How does a small protein grip a surface where oily side chains lie among charged ones, and a strand offers backbone hydrogen bonds that water could also make? That is the problem posed by this site on the electron transfer subunit of bacterial dihydroorotate dehydrogenase B.

Here is the target: MAKVISNEYIGEGMYLLKVQGKFEGSMGQFYMLRAWDKHPLLSRPISIHDIGDNYISFLYKVVGEGTKILSKLKSDDTIKLEGPYGNTFPKVEGKIALVGGGMGVAPLYLAAKTLKNVDIYMGFSKEAILLDEYRDLSDRFYVTVGKNITDILDVSEYDYIMTCGPMPMMKKIVDMARDKKTKVYVSIEKRMACGVGGCLVCTCKTKGGNKKTCLDGPVFLGDEVIFDA

And here is our starting minibinder, 87 residues long: MEILELTEEEVKEKVKAEGEPEWTTEDIDADVLVILNDGSKLFFEGVNQPAETKSFVLVYSREKGKAEVIPAKDVKNVVVILRNRNR

Backbone model:
């Protein structure tokens, strides 16, 4: 059990949760969060946003009963964190674009802190948030609201693109990079029950067969993923 | 397309008359790229608080003392571009 430092609404339906303690983790990984004892309500898989010297942070939206309970946590309340789980975005060198939409912006903070020579692209639905929080982590930071951030993305400028967000956005980026030098990595969000590959809830279709996001991902090469619709 | 040039006071009045914008930012030092439906682009430096209403995209540059008011119907995208403050 760990102590909550803060849990603040920051706009766009998002909360920023900070938890006190020393935690392990890297860009693209996630934790299983639980602030309840009731059965059978599952722990929530939430991407790492940031790790500091004495805290870990998470960005999340209220999308169900579990995240609703999380949104009510106050300073000094306790929470259970299990992790880190999942693989990482690759630590590569070159010119990098980090492209986020929706909750996919969350893992890009730690990625921007870790990687060098990055530009950041973020698309929001209703509010332009996180502007000062991300701008000093990159060379350029591009934001749009209610529109497609991919409208201004030139994939050929980049050696690597790392993207997390709505499947249509990620599919478009993968399609744009076909036949280009650019390698695209996608982070896939799926429902999870176990977090360790013991069930089939987190399954992702790939060219190499069905994969478990909690064990084989969440980060995949974009060309390997089979995007629905 | 007609782009109107407005003073800071005129922009405040126009935003107030429109009610709450669809979106805006906090006061921030940014550049703005407006992509029009015909594919052409408008670039504005030093924009403090870009906003989009149902009728207009409003881009005020404090340095120029004027804003441009672009009909929302002509706009494909509005991109806020932030520079690293340490570079």
């Amino acid at each position: 059990m760990a102590k909550v430092i803060s849990n603040e609404y920051i706009g766009e339906g998002m909360y920023l949760l900070k938890v006190q303690g020393k935690f392990e983790g890297s860009m693209g990984q996630f934790y299983m969060l639980r602030a309840w004892d009731k059965h059978p309500l599952l722990s929530r898989p939430i991407s790492i946003h940031d790790i500091g010297d004495n805290y870990i942070s998470f960005l999340y939206k209220v999308v169900g009963e579990g995240t609703k309970i999380l949104s009510k946590l106050k300073s000094d309340d306790t929470i259970k964190l299990e992790g880190p789980y999942g693989n990482t975005f690759p630590k590569v060198e070159g010119k990098i674009a980090l492209v986020g939409g929706g909750m996919g912006v969350a893992p890009l903070y730690l990625a921007a802190k870790t990687l060098k020579n990055v530009d950041i692209y973020m698309g929001f639905s209703k509010e332009a948030i996180l502007l000062d929080e991300y701008r000093d982590l990159s060379d350029r930071f591009y934001v749009t609201v209610g529109k497609n951030i991919t409208d201004i993305l030139d994939v050929s400028e980049y050696d690597y693109i790392m993207t997390c967000g709505p499947m249509p956005m990620m599919k478009k980026i993968v399609d744009m990079a076909r036949d280009k030098k650019t390698k695209v990595y996608v982070s896939i969000e799926k429902r999870m029950a176990c977090g360790v590959g013991g069930c089939l809830v987190c399954t992702c279709k790939t060219k190499g067969g069905n994969k478990k996001t909690c064990l084989d991902g969440p980060v995949f090469l974009g060309d390997e993923v089979i995007f629905d619709a | 397309m007609e782009i109107l040039e407005l003073t800071e006071e005129e922009v405040k009045e126009k935003v107030k008359a429109e009610g709450e914008p669809e979106w805006t930012t906090e006061d921030i030092d940014a550049d703005v790229l407006v992509i029009l439906n015909d594919g052409s682009k408008l670039f504005f430096e030093g924009v403090n608080q870009p906003a989009e209403t149902k009728s207009f995209v409003l881009v005020y540059s404090r340095e120029k003392g004027k804003a441009e008011v672009i009909p929302a119907k002509d706009v494909k995208n509005v991109v806020v571009i932030l520079r690293n403050r340490n570079r």

Every structure here is a computed prediction, and every outcome is estimated from its interface rather than measured.

At the start, the binder's last strand pairs with the target's backbone at F141 and V143, while its tail meets the target's charged D132, R135, D136 and D139. Each candidate changes binder residues in the best design so far, which we call the reference.

## Candidate 1: R83E and N84Y

A flag on R83E with N84Y: a large predicted loss of affinity. In the reference, the binder's R83 lies against target R140, and its N84 hydrogen-bonds to the target backbone at D136 and S138. The candidate cannot be placed reliably, so we have no new contacts to read. A tyrosine ring may be a poor substitute for that small amide, but the changes are not separated.

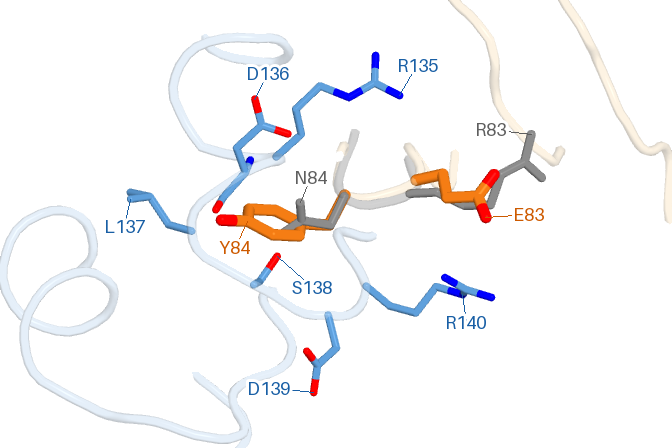
R83E and N84Y, overlaid on the reference pose near target R135 to R140, with old side chains gray, new ones orange and target residues blue. The close-ups each come from a single predicted structure, whose polar contacts are dashed; the description keeps to bonds found in a majority of the models.

## Candidate 2: I28M and L82I

I28M with L82I is worth a look, because it is predicted to impair binding. Methionine keeps the contact with target L131 and adds R135. Isoleucine at 82 still pairs with target F141 but loses L131, and hydrogen bonds from binder D29 to target R135 and binder N84 to target D136 disappear. Either new shape could be unsettling its neighbours.

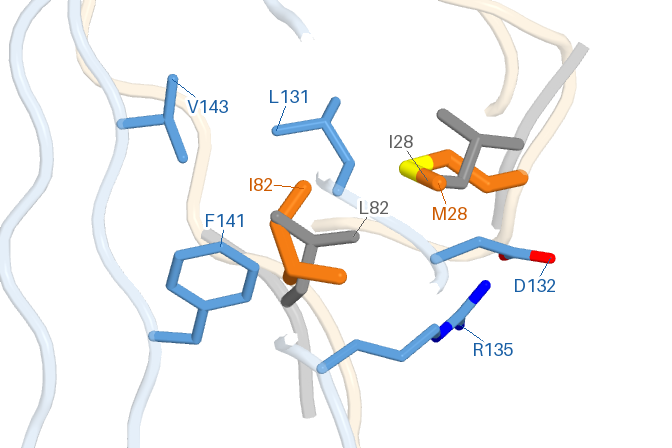
I28M and L82I beside target L131, R135 and F141.

## Candidate 3: R85H and N86D

As a result of R85H and N86D, much of the predicted affinity is lost. The binder's R85 forms salt bridges with target D132 and D136, while its N86 only grazes the target. No dependable arrangement emerges for the candidate. Plausibly, trading arginine for a mostly neutral histidine and adding an acid suits this acidic patch badly.

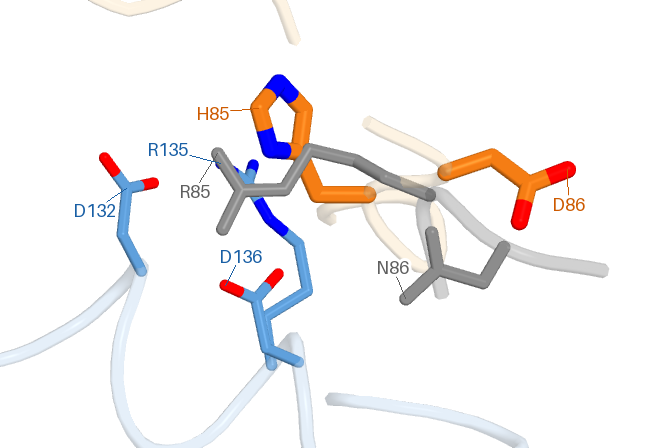
R85H and N86D beside target D132, R135 and D136.

## Candidate 4: L82A and N84S

Basically, L82A with N84S pushes predicted binding sharply downward. The leucine rests against target L131, R135 and F141, and the asparagine bonds to the target backbone. Both replacements are shorter and may fail to reach, although the modelled complex is too uncertain to show it.

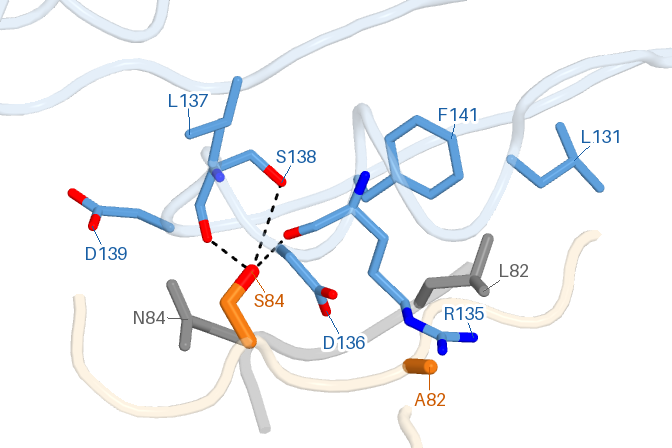
L82A and N84S near target L131, R135, D136, S138 and F141.

## Candidate 5: I35R and R87N

If the binder takes on I35R and R87N, its engagement with the target is expected to be severely impaired. Binder I35 only brushes target D151 and I152, while binder R87 makes a salt bridge with target D139. The candidate has no trustworthy placement. Losing that charge pair could matter, as could putting a charge into a hydrophobic strand position.

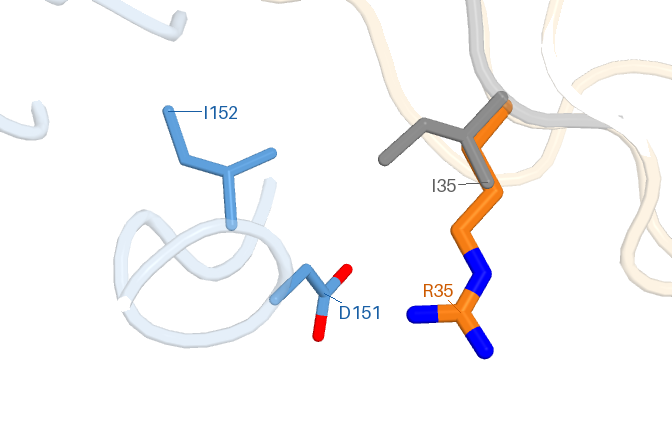
I35R, overlaid on the reference pose near target D151 and I152.

## Candidate 6: G46D and V59A

Were the binder to take on G46D and V59A, the predicted result would be an improvement in binding. Position 46 sits in a loop and 59 in a strand, and neither keeps a consistent contact with the target, before or after. The contacts therefore do not explain the gain. Both changes carry forward into the new reference.

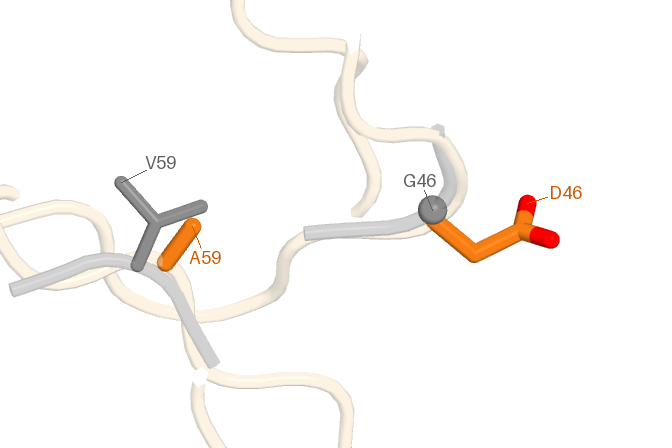
G46D and V59A, with no target residue near enough to draw.

## Candidate 7: K76H and V79F

A flag on K76H with V79F: computed affinity falls steeply. Both sit on the pairing strand, where K76 skims target K147 and D151, and V79 nestles against target Y142 and I152. The new contacts cannot be established, but phenylalanine may be too bulky for a space that suits valine.

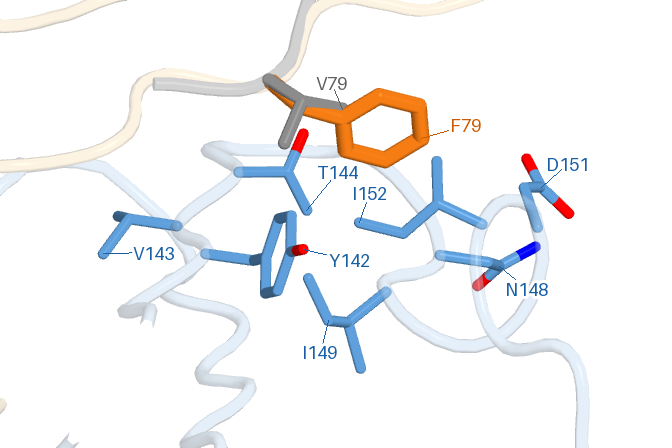
V79F, overlaid on the reference pose near target Y142, T144 and I152.

## Candidate 8: V79F and R83E

V79F with R83E deserves a look, because it greatly weakens modelled binding. In the reference, the valine touches target Y142 and I152, and the arginine's backbone bonds to target R135. Again we get no reliable complex. Each change has now appeared in another poor pairing, so either could be responsible.

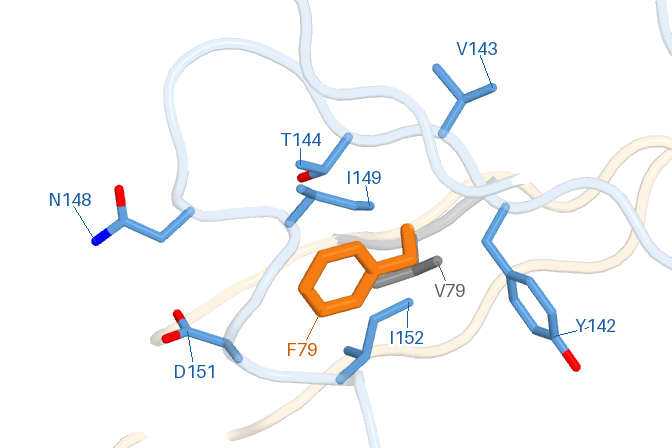
V79F, superimposed on the reference pose beside target Y142, D151 and I152.

## Candidate 9: V78Y and N86I

As a result of V78Y and N86I, predicted affinity drops a long way. Binder V78 bonds to target T144 through its backbone, and binder N86 hardly reaches target D136. Neither side chain does much at the interface and the candidate's position is unresolved, so the contacts leave this loss unexplained.

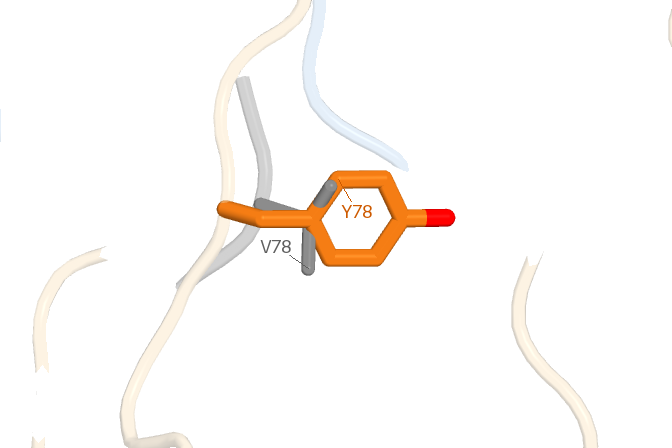
V78Y, with no target residue close enough to show.

## Candidate 10: T25I and R83E

Basically, T25I with R83E pushes predicted binding upward. On the binder's second strand, isoleucine keeps threonine's contact with target L131 and also reaches A128. In the tail, glutamate keeps the backbone bond to target R135 and gains a salt bridge with R140.

Added hydrophobic contact and complementary charge could both help, even though hydrogen bonds to target T144 and the backbone of D132 are lost. R83E is evidently tolerable, which points suspicion at its earlier partners, N84Y and V79F. T25I and R83E now join the reference.

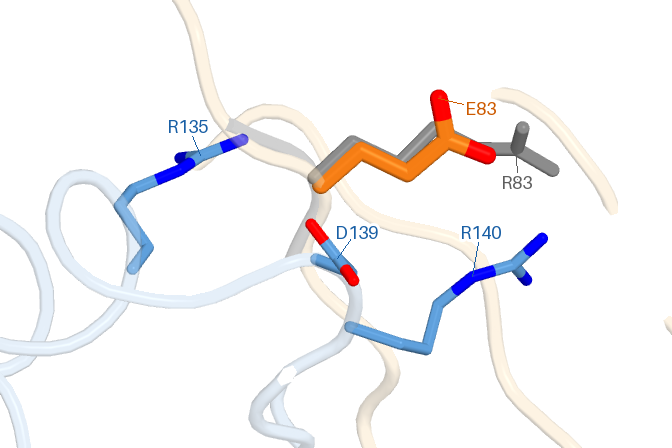
R83E beside target R135, D139 and R140.

## Candidate 11: W23F and L82Y

If the binder takes on W23F and L82Y, we expect its engagement to be far weaker. Phenylalanine still touches target V145, but lacks the ring NH that tryptophan offers to that residue's backbone. Tyrosine keeps leucine's contacts with target R135 and F141, yet binder E83 loses its bond to R135 and binder N84 lets go of target D136. Perhaps the larger ring displaces the tail; regained bonds to target T144 do not compensate.

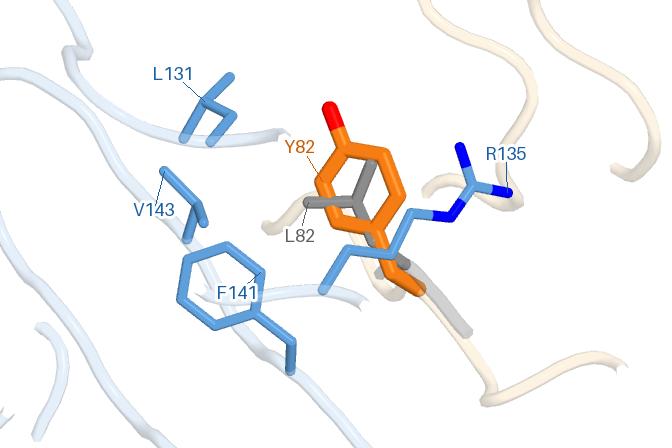
L82Y among target L131, R135, F141 and V143.

## Candidate 12: K16E and D29E

Were the binder to take on K16E and D29E, the result would be essentially no change in predicted binding. Position 16, in the binder's helix, has no lasting target contact with either charge. Loop position 29 bonds to target R135 through its backbone, which glutamate also does. The reference stays.

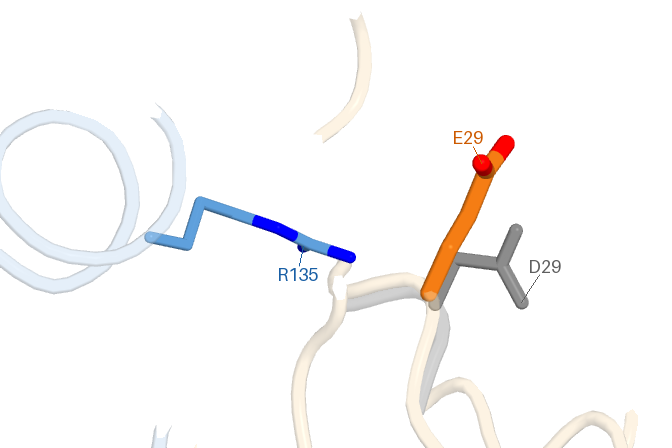
D29E beside target R135.

## Candidate 13: L82Q and R87K

A flag on L82Q with R87K: a heavy loss of modelled affinity. Glutamine preserves the backbone pairing with target F141 but loses leucine's packing against it. Lysine, although still positive, does not keep arginine's salt bridge with target D139. Binder D29 and E83 also lose their bonds to target R135, so the cost may be shared.

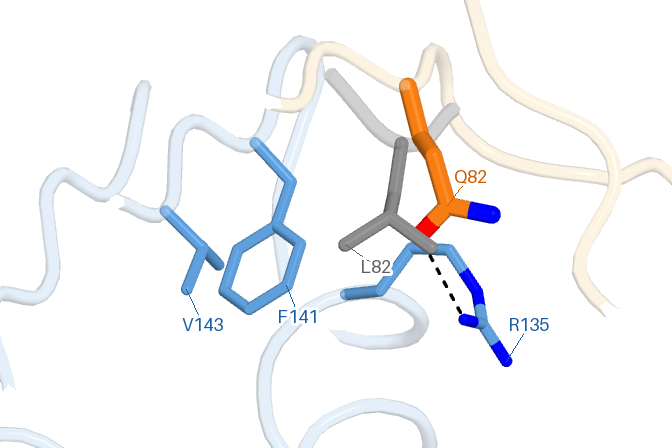
L82Q beside target R135, F141 and V143.

## Candidate 14: E52Q and E83W

E52Q with E83W is worth a look, because it leaves predicted binding about where it was. Glutamine, on the binder's fifth strand, gives up the salt bridge to target K147. Tryptophan gives up the one to target R140, while keeping the backbone bond to R135. These bridges may be worth little, perhaps because water competes for exposed charges. We keep the reference.

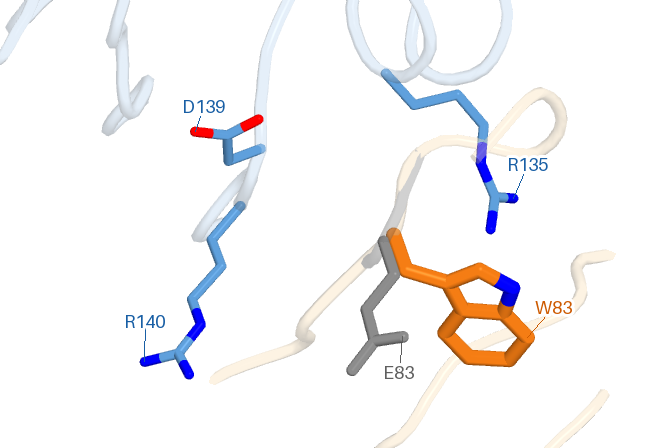
E83W near target R135, D139 and R140.

## Candidate 15: D29S and V79M

As a result of D29S and V79M, a great deal of computed affinity is lost. No convincing complex remains to inspect. Serine could in principle keep aspartate's backbone bond to target R135, so the likelier trouble is the longer methionine, replacing a compact valine against target Y142 and I152.

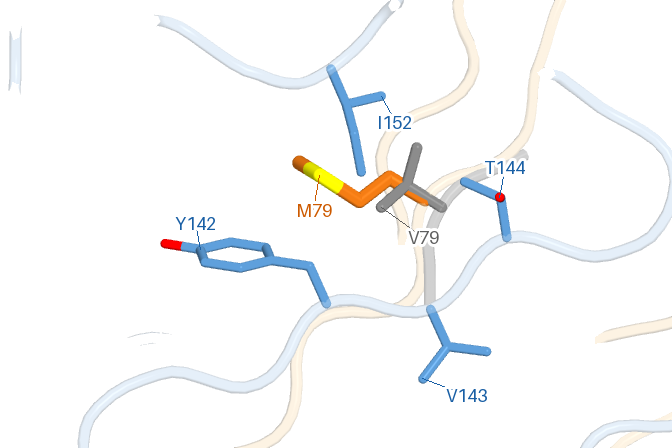
V79M beside target Y142, V143, T144 and I152.

## Candidate 16: L82Q and E83D

Basically, L82Q with E83D drives predicted binding far downward. This time glutamine retains leucine's contacts with target R135 and F141, while the shorter aspartate loses the bond to R135 and scarcely reaches target R140. Binder N84 also leaves target D136. Since candidate 14 manages without the R140 bridge, the polar residue at 82 or a disturbed tail seems the better explanation.

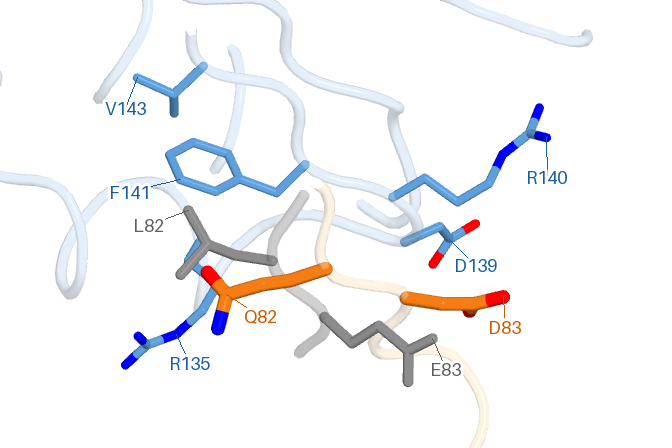
L82Q and E83D near target R135, D139, R140 and F141.

## Candidate 17: V79N and V80N

If the binder takes on V79N and V80N, its engagement is predicted to suffer badly. The first valine lies against target Y142 and I152, and the second pairs backbones with target V143. Asparagine is polar and favors strands less than valine does, so both roles may be undermined, though we have no credible placement to check.

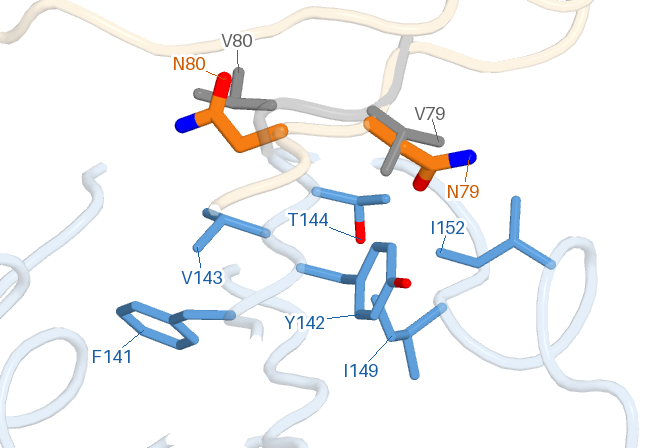
V79N and V80N, overlaid on the reference pose near target Y142, V143 and I152.

## Candidate 18: I81M and N84Y

Were the binder to take on I81M and N84Y, the expected result would be a large loss of binding. The isoleucine, on the pairing strand, leans on target R140 and Y142, and the asparagine holds the target backbone at D136 and S138. The new geometry is uncertain. Every replacement of binder N84 accompanies a steep loss, which suggests its amide matters, though it is never changed alone.

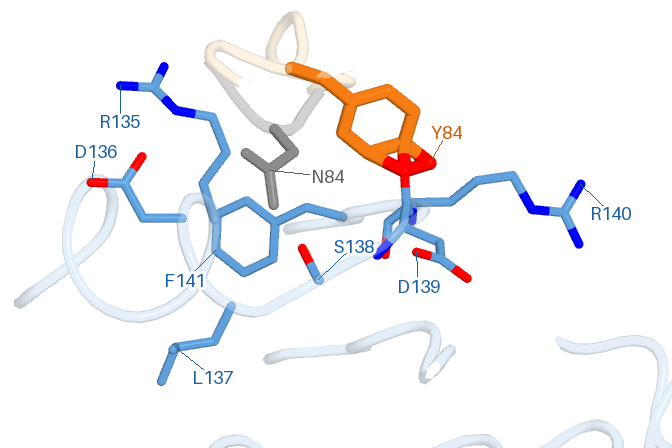
N84Y beside target R135 to F141.

## What this target wants

The best design overall is candidate 10, which carries T25I, G46D, V59A and R83E. It is predicted to bind better than the start, and its interface is modelled with confidence.

Here is its sequence: MEILELTEEEVKEKVKAEGEPEWTIEDIDADVLVILNDGSKLFFEDVNQPAETKSFVLAYSREKGKAEVIPAKDVKNVVVILENRNR

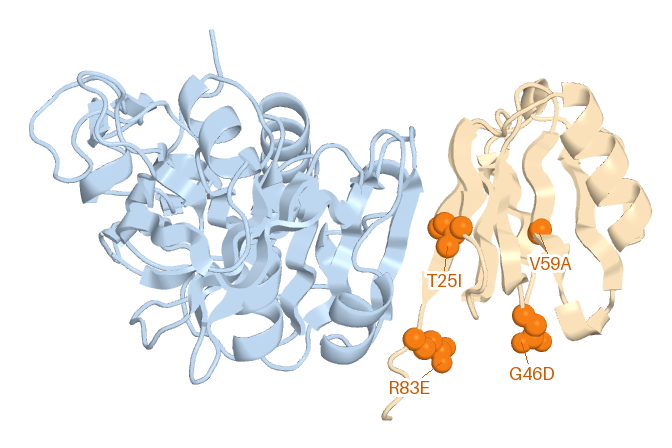
The whole final complex, with the target pale blue, the binder pale orange and side chains that differ from the start as orange spheres.

Because the changes come in pairs, what we say of single positions is inference. The predictions favor a binder strand paired with target F141 and V143, bearing hydrophobic side chains of particular sizes: valine at 79 against target Y142 and I152, valine and isoleucine at 80 and 81, and leucine at 82 against target R135 and F141. Alongside, they favor binder W23 at target V145 and binder I25 at target A128 and L131.

In the binder's tail, they favor the amide of N84 for the target's backbone, R85 for target D132 and D136, and R87 for target D139. Binder position 83 is more forgiving, accepting glutamate or, together with E52Q, tryptophan. G46D and V59A help as a pair, for reasons the contacts do not reveal.

The predictions argue against larger or polar residues at binder position 79, against smaller, beta-branched, aromatic or polar replacements at 82, and against giving up N84 or the arginines that face the target's acids.